# Mutations in a nanobody directed at holo-[acyl-carrier-protein] synthase

The target is holo-[acyl-carrier-protein] synthase from unclassified Gemmatimonadota.

Target sequence: MGTIGVGIDVVPVERVQEMLDRHGDRVLKRLFTPGELARATDLAHQALHLAGRLAAKEAAYKALSADGADLGIGWQSIEVERLADGRPQLVLHGPALARFRALGASRCHVSLSHDGGVAAAIVLIE

Starting nanobody, numbered sequentially along the chain: QVQLVESGGGLVQVGGSLRLSCVVSGSISRSDNMGWYRQAPGKRREMVADIIFGDLTEYAGSVKGRFTISRDNAKKTSYLQMNNVKPEDTGVYYCRLSSLGTYWGQGTQVTVSS

A model of the two together, with the target as the first chain:
Amino acid sequence: MGTIGVGIDVVPVERVQEMLDRHGDRVLKRLFTPGELARATDLAHQALHLAGRLAAKEAAYKALSADGADLGIGWQSIEVERLADGRPQLVLHGPALARFRALGASRCHVSLSHDGGVAAAIVLIE
Amino acid sequence: QVQLVESGGGLVQVGGSLRLSCVVSGSISRSDNMGWYRQAPGKRREMVADIIFGDLTEYAGSVKGRFTISRDNAKKTSYLQMNNVKPEDTGVYYCRLSSLGTYWGQGTQVTVSS
């Protein structure tokens, strides 16, 4: 079975920091699950960690909507977890999971990186 | 390159309505922020409305309840619906896109008259 969808996104860390400074907890609760917020305990690098998660969520959205459809999939339907060894893993909920299944997909892969003030993520669905 | 083209500005009577549009020439993502700023003569450019990560909207206190920001990703367009306008809403309105860089439109004049 081949690749069903691929998505990539980049998020400047400074943009996330501005979001935190101007909008505080309200925006965090709209974009992240309680589990993701609970795991964001490194306040000194909070914007960096959140930028990576936002990039991963959007990359996943793009992979699920590769045909250009507006799926109405919210940010909280795509959750980013960390495995014990620190690697990221995606957990799909609600509309995102439903779309994943409708595509006949069985695996979702994610990779994150950051450098030069930018967080990047790629997601592949097969 | 990314270019922002604003339209819809002009003369509007107090209490009236006006809709501003901003079309983006490049690719955009839900993770890009879009916003509208304004500048009255002798004042600094101030935030009017923002859409953050395609989801959360924020407004300056002076326009909350009267203005609505929206975006259409298929059309690569941001809208500012201005209702019940007041004289203090007069100024040059600028579209802003925050992606890897920050981009501004040329500005469109809104003049509120009685």

All structures and effects on binding described here are computed predictions, not measurements.

## 1. Asp50 to His

Mutating Asp50 to His in CDR2 gives a design that ranks better than the start, and the mutation is carried forward. Asp50 forms a salt bridge with target Arg22, whereas His50 has no stable contact. Nanobody Glu58 now pairs with that arginine instead, and nanobody Ser29 gains a hydrogen bond to target Lys62. The benefit may come from these rearrangements.

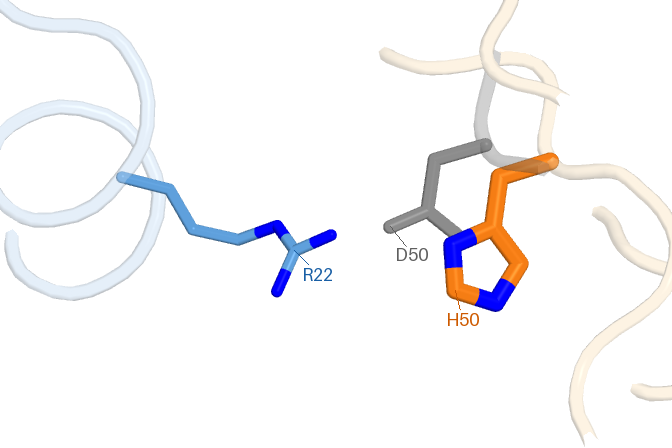
Asp50 to His near target Arg22, with the old side chain in gray, the new one in orange and target residues in blue. Dashes in these pictures mark polar contacts in a single prediction; the description keeps to bonds found in a majority of the models.

## 2. Ser29 to His

With Ser29 to His in CDR1, computed binding goes down sharply. The serine hydrogen-bonds to target Asp9 and Lys62 and rests against target Glu58. The variant cannot be placed reliably, so its contacts are unknown. A histidine ring is plausibly too large for a spot among these charged side chains that suits a small hydroxyl.

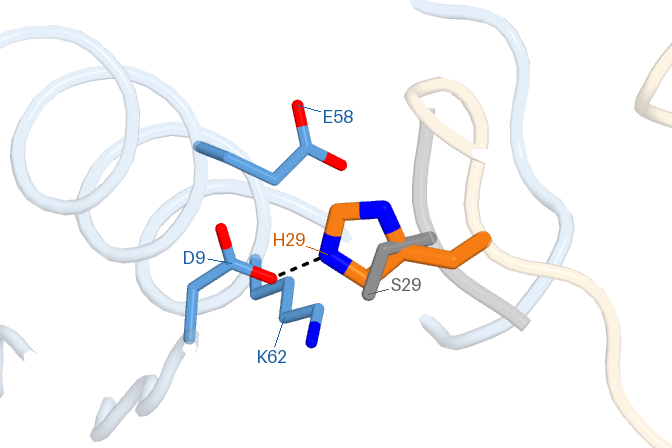
Ser29 to His, with target Asp9, Glu58 and Lys62.

## 3. Phe53 to Gly

Phe53 to Gly, in CDR2, ranks worse than the best design so far. The phenyl ring lies against a hydrophobic patch formed by target Val11, Met19, Leu31, Leu54 and Trp75, while glycine only grazes Trp75. Nanobody Ser31 picks up contact with part of the patch, apparently too little to replace the ring.

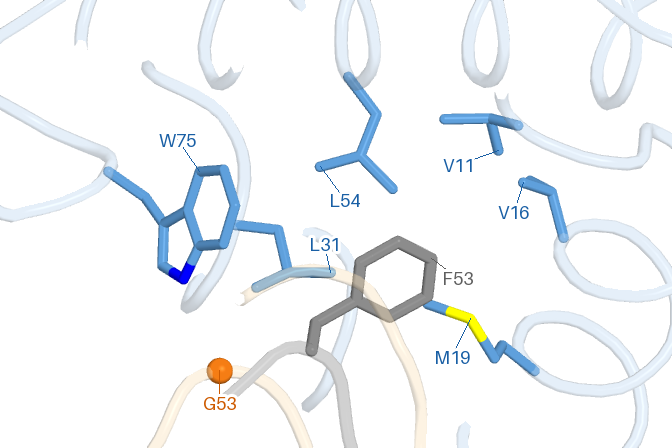
Phe53 to Gly, with target Val11, Val16, Met19, Leu31, Leu54 and Trp75.

## 4. Ser29, Ser31 and Asp55 to Tyr

Changing Ser29 and Ser31 in CDR1 and Asp55 in CDR2 all to Tyr is computed to be highly unfavorable. No dependable binding mode emerges. Before the change, both serines hydrogen-bond to target Asp9, and Asp55 forms a salt bridge with target Arg30. Crowding at the serine positions is a likely cause, although this step cannot separate the mutations.

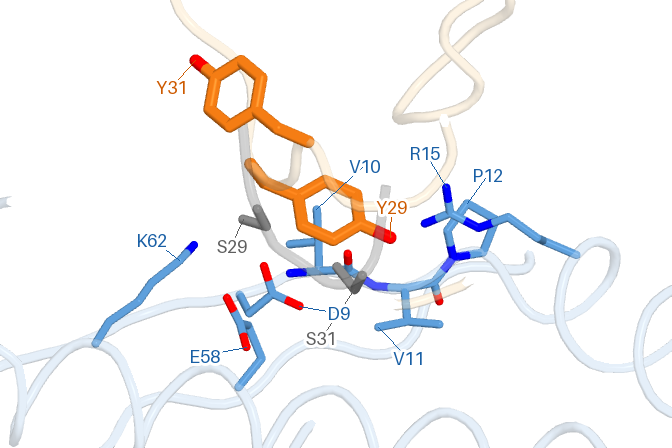
Ser29 to Tyr and Ser31 to Tyr, laid onto the earlier design's pose, with target Asp9, Arg15, Glu58, Lys62 and nearby residues.

## 5. Ser29 to Asp, Ile52 to His and Ser98 to Leu

The combination of Ser29 to Asp, Ile52 to His and Ser98 to Leu ranks far worse. Its placement on the target is uncertain. In the best design so far, Ile52 in CDR2 touches target His23, and the Ser98 backbone in CDR3 hydrogen-bonds to target Arg15. Asp29 would put a negative charge beside target Asp9 and Glu58, so repulsion may contribute, but either of the other mutations could also be responsible.

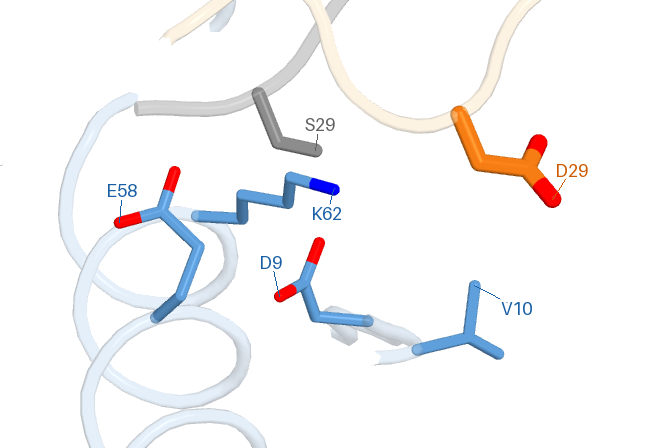
Ser29 to Asp, laid onto the earlier design's pose, with target Asp9, Val10, Glu58 and Lys62.

## 6. Glu58 to Val

Computed binding drops steeply when nanobody Glu58, in CDR2, becomes Val. The glutamate forms a salt bridge with target Arg22 and both hydrogen-bonds to and leans on target His23. Valine can supply neither the charge nor the hydrogen bond, and the resulting complex is poorly defined. With Asp50 already gone, the mutation probably leaves Arg22 without an acidic partner.

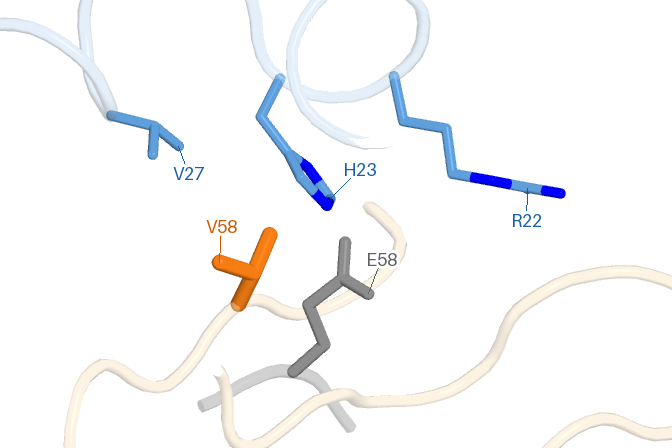
Nanobody Glu58 to Val, with target Arg22, His23 and Val27.

## 7. Gly54 to Asn

Gly54 to Asn, in CDR2, ranks far better and becomes part of the best design so far. Glycine has no lasting target contact, and asparagine merely brushes target Trp75, so direct contact does not explain the size of the gain. Nearby, nanobody Ile52 now meets target Met19, and nanobody Asp55 settles against target Arg30 and Leu31. Asparagine may favor a loop shape that seats its neighbors more closely.

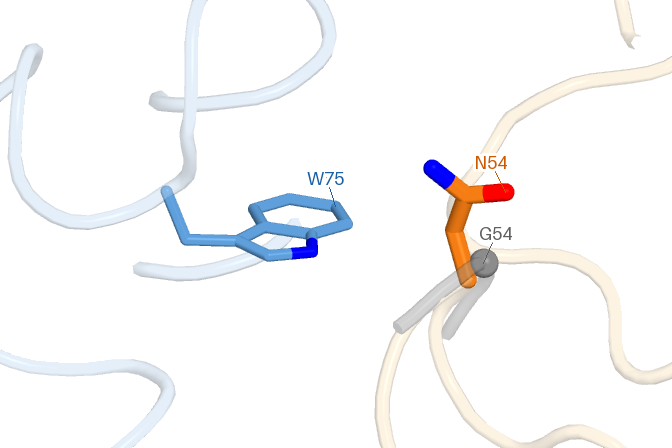
Gly54 to Asn, with target Trp75.

## 8. Asp55 to Ala

Asp55 to Ala leaves computed binding essentially unchanged, and the mutation is not kept at this step. The aspartate's salt bridge with target Arg30 and its packing against that residue and target Leu31 give way to a backbone hydrogen bond to the same arginine. Nanobody Ile52 and Phe53 add contacts with target His23 and Val16, respectively. The salt bridge therefore appears dispensable.

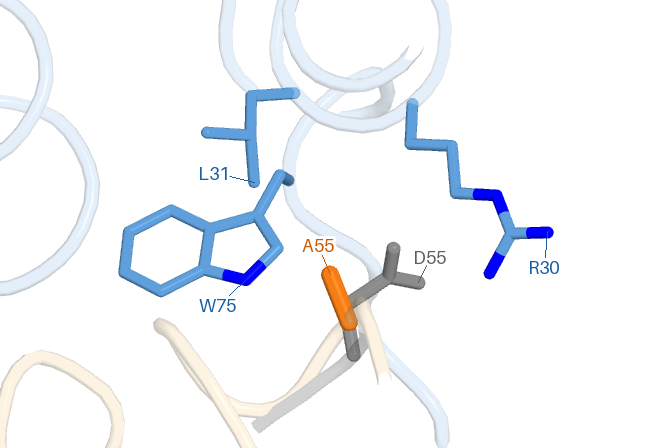
Asp55 to Ala, with target Arg30, Leu31 and Trp75.

## 9. Phe53 to Val

Replacing Phe53 with Val is computed to be unfavorable. Valine retains the backbone hydrogen bond to target Trp75 and still touches target Met19, Leu31 and Trp75, but it does not reach Val11, Arg15 or Leu54 as the ring does. Together with the glycine result, this suggests that the side chain must span the patch as well as being hydrophobic.

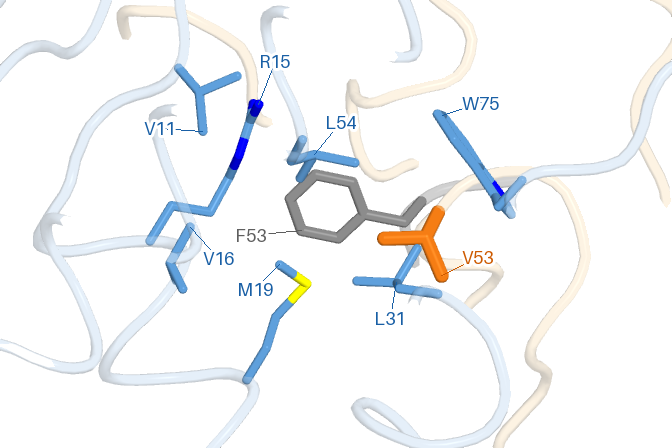
Phe53 to Val, with target Val11, Arg15, Val16, Met19, Leu31, Leu54 and Trp75.

## 10. Ser31 to Lys

The design carrying Ser31 to Lys ranks far worse. Serine hydrogen-bonds to target Asp9 and, through its backbone, to target Arg15. Lysine trades these bonds for a salt bridge with Asp9 and packing against target Asp9, Val11 and Trp75. However, nanobody Ser29 loses its hold on target Asp9, Glu58 and Lys62. The long side chain seems to displace its neighbor, at a cost that the new charge pair does not repay.

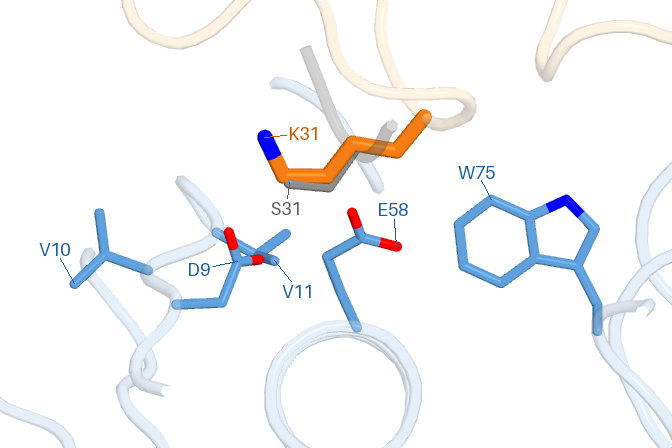
Ser31 to Lys, with target Asp9, Val10, Val11, Glu58 and Trp75.

## 11. Asn33 to Phe

Computed binding goes down with Asn33 to Phe in CDR1. Both side chains lie against target Arg15, so the ring finds no new partner. Meanwhile, nanobody Phe53 loses contact with target Val11 and Arg15, and nanobody Asp55 with target Leu31. The added bulk may nudge CDR2 out of position.

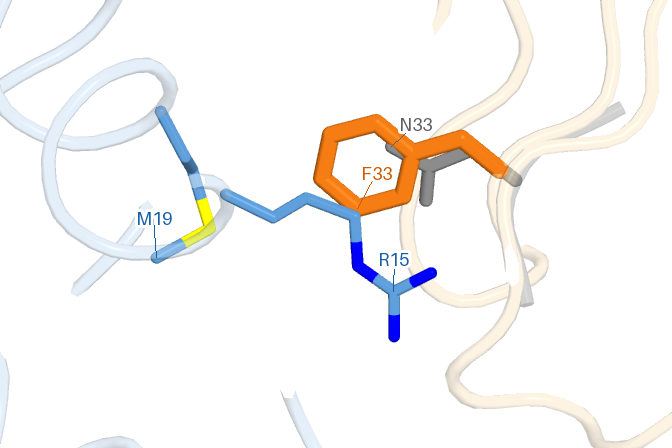
Asn33 to Phe, with target Arg15 and Met19.

## 12. Arg30 to Ile

Mutating nanobody Arg30 to Ile in CDR1 is computed to be strongly unfavorable. The arginine forms a salt bridge and a backbone hydrogen bond with target Glu58, lies along target Tyr61 and Trp75, and hydrogen-bonds to the backbone of target Ile73. The variant has no trustworthy pose. Short, branched and uncharged, isoleucine presumably cannot combine this packing with the polar contacts.

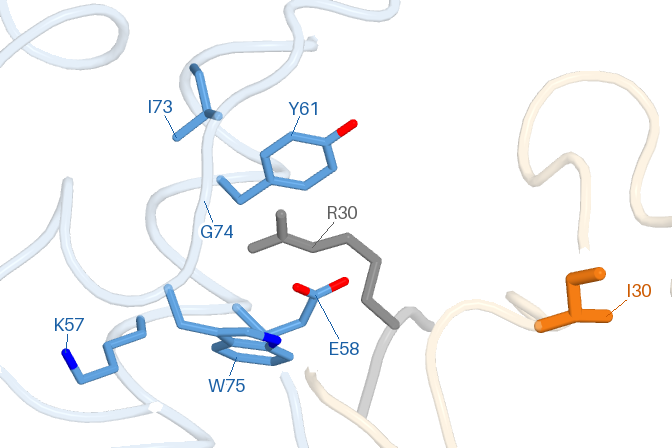
Nanobody Arg30 to Ile, laid onto the earlier design's pose, with target Lys57, Glu58, Tyr61, Ile73, Gly74 and Trp75.

## 13. Ser31 to Thr, Asn33 to Asp and Asp55 to Ala

Together, Ser31 to Thr, Asn33 to Asp and Asp55 to Ala rank better, and all are carried forward. Thr31 keeps the serine's hydrogen bonds and adds packing against target Asp9, Val11, Leu54, Glu58 and Trp75. Asp33 turns simple contact with target Arg15 into a salt bridge, while the backbones of nanobody Ser98 and Ser99 release that arginine. Ala55 again bonds to target Arg30 through its backbone.

Because Asp55 to Ala alone is neutral, the gain probably comes from CDR1, but it cannot be assigned to Thr31 or Asp33 individually.

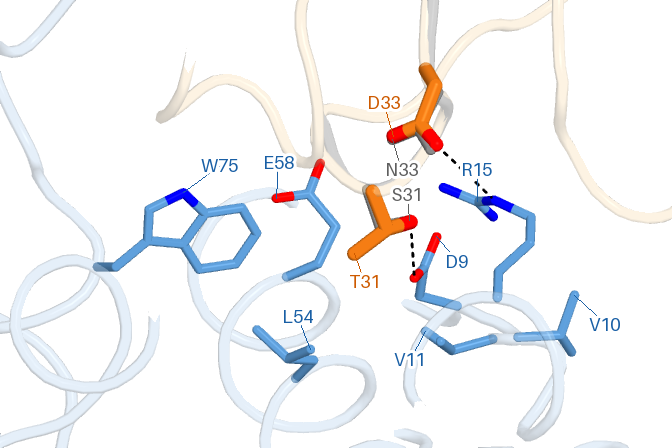
Ser31 to Thr and Asn33 to Asp, with target Asp9, Val10, Val11, Arg15, Leu54, Glu58 and Trp75.

## 14. Asp32 to Thr, Asp33 to Asn and Leu100 to Gly

Computed binding falls substantially with Asp32 to Thr, Asp33 to Asn and Leu100 to Gly. Position 32 in CDR1 has only marginal contact with target Arg15 before and after. Asn33 gives up the salt bridge to that arginine, and Gly100 in CDR3 loses the leucine's packing against target Val10, Pro12 and Val118. The lost charge pair and hydrophobic contact are both plausible causes, and their shares remain unresolved.

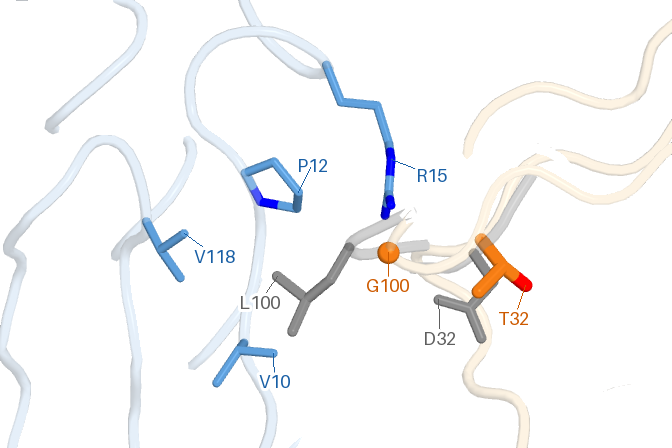
Leu100 to Gly and Asp32 to Thr, with target Val10, Pro12, Arg15 and Val118.

## 15. Asp33 to Glu

Asp33 to Glu ranks worse than the best design so far. The charge is preserved, but the salt bridge with target Arg15 is not, and glutamate only skims target Arg15 and Arg22. Nanobody Ser98 and Ser99 regain their backbone bonds to Arg15 without making up the difference. The extra methylene probably carries the carboxylate out of a good pairing geometry.

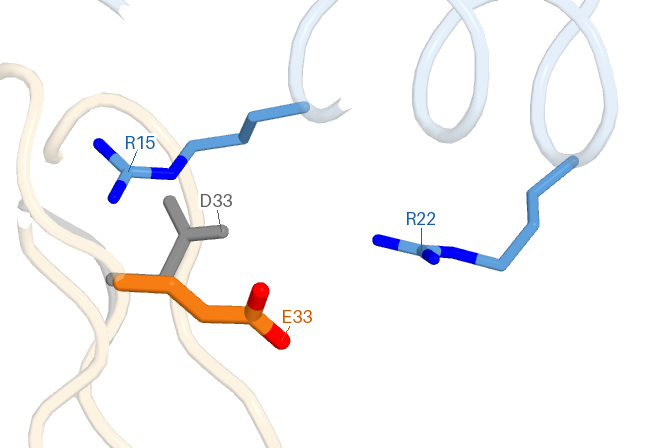
Asp33 to Glu, with target Arg15 and Arg22.

## 16. Phe53 to Trp

Enlarging Phe53 to Trp is computed to be unfavorable. Tryptophan keeps the backbone hydrogen bond to target Trp75 and the contacts with target Met19, Leu31 and Leu54, but exchanges target Val11 and Arg15 for Val16 and Val27. Since smaller and larger replacements both rank worse, phenylalanine appears to match the shape of this patch best among the residues tried.

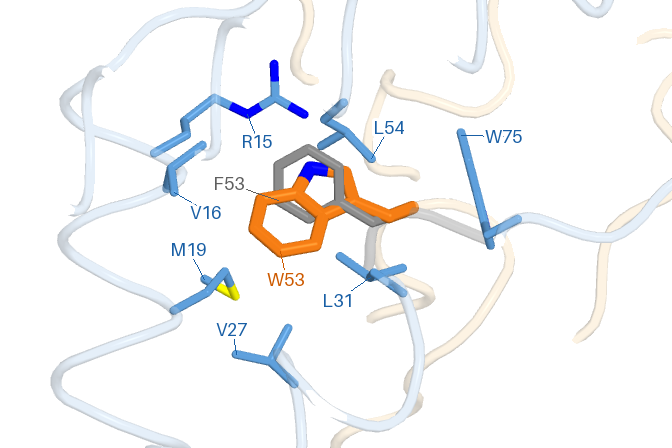
Phe53 to Trp, with target Arg15, Val16, Met19, Val27, Leu31, Leu54 and Trp75.

## The final design and what the predictions favor

The best design overall comes from step 13 and carries Ser31 to Thr, Asn33 to Asp, Asp50 to His, Gly54 to Asn and Asp55 to Ala. It ranks far better than the start, and its interface is predicted with confidence.

Final sequence: QVQLVESGGGLVQVGGSLRLSCVVSGSISRTDDMGWYRQAPGKRREMVAHIIFNALTEYAGSVKGRFTISRDNAKKTSYLQMNNVKPEDTGVYYCRLSSLGTYWGQGTQVTVSS

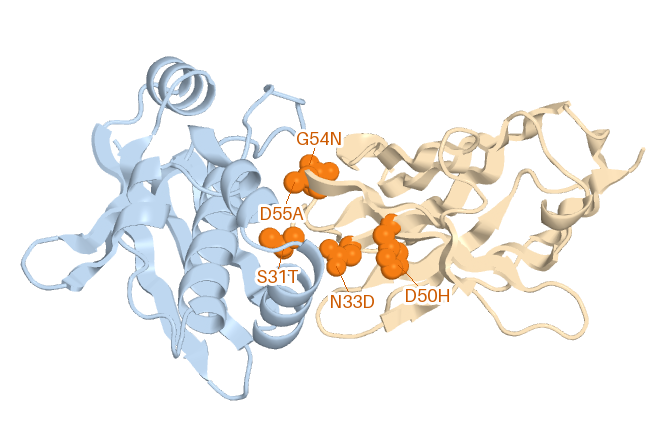
The whole final complex, with the target in pale blue, the nanobody in pale orange and side chains that differ from the start as orange spheres.

In CDR1, the predictions favor small hydroxyl side chains at positions 29 and 31, where serine and threonine hydrogen-bond to target Asp9. They also favor arginine at position 30, reaching target Glu58, Tyr61 and Trp75, and a short acid at position 33 facing target Arg15.

In CDR2, they favor phenylalanine at position 53 on the hydrophobic patch around target Met19, Leu31 and Leu54, and glutamate at position 58 beside target Arg22 and His23. Asn54 and His50 appear to help indirectly, and position 55 needs no charge. In CDR3, Leu100 covers target Val10, Pro12 and Val118, although its contribution is not tested alone.

The predictions argue against bulky side chains at nanobody positions 29, 31 and 33, resizing Phe53, and replacing nanobody Arg30 or Glu58 with short hydrophobic residues. Adding a salt bridge at the expense of neighboring hydrogen bonds, as Lys31 does, is also best avoided.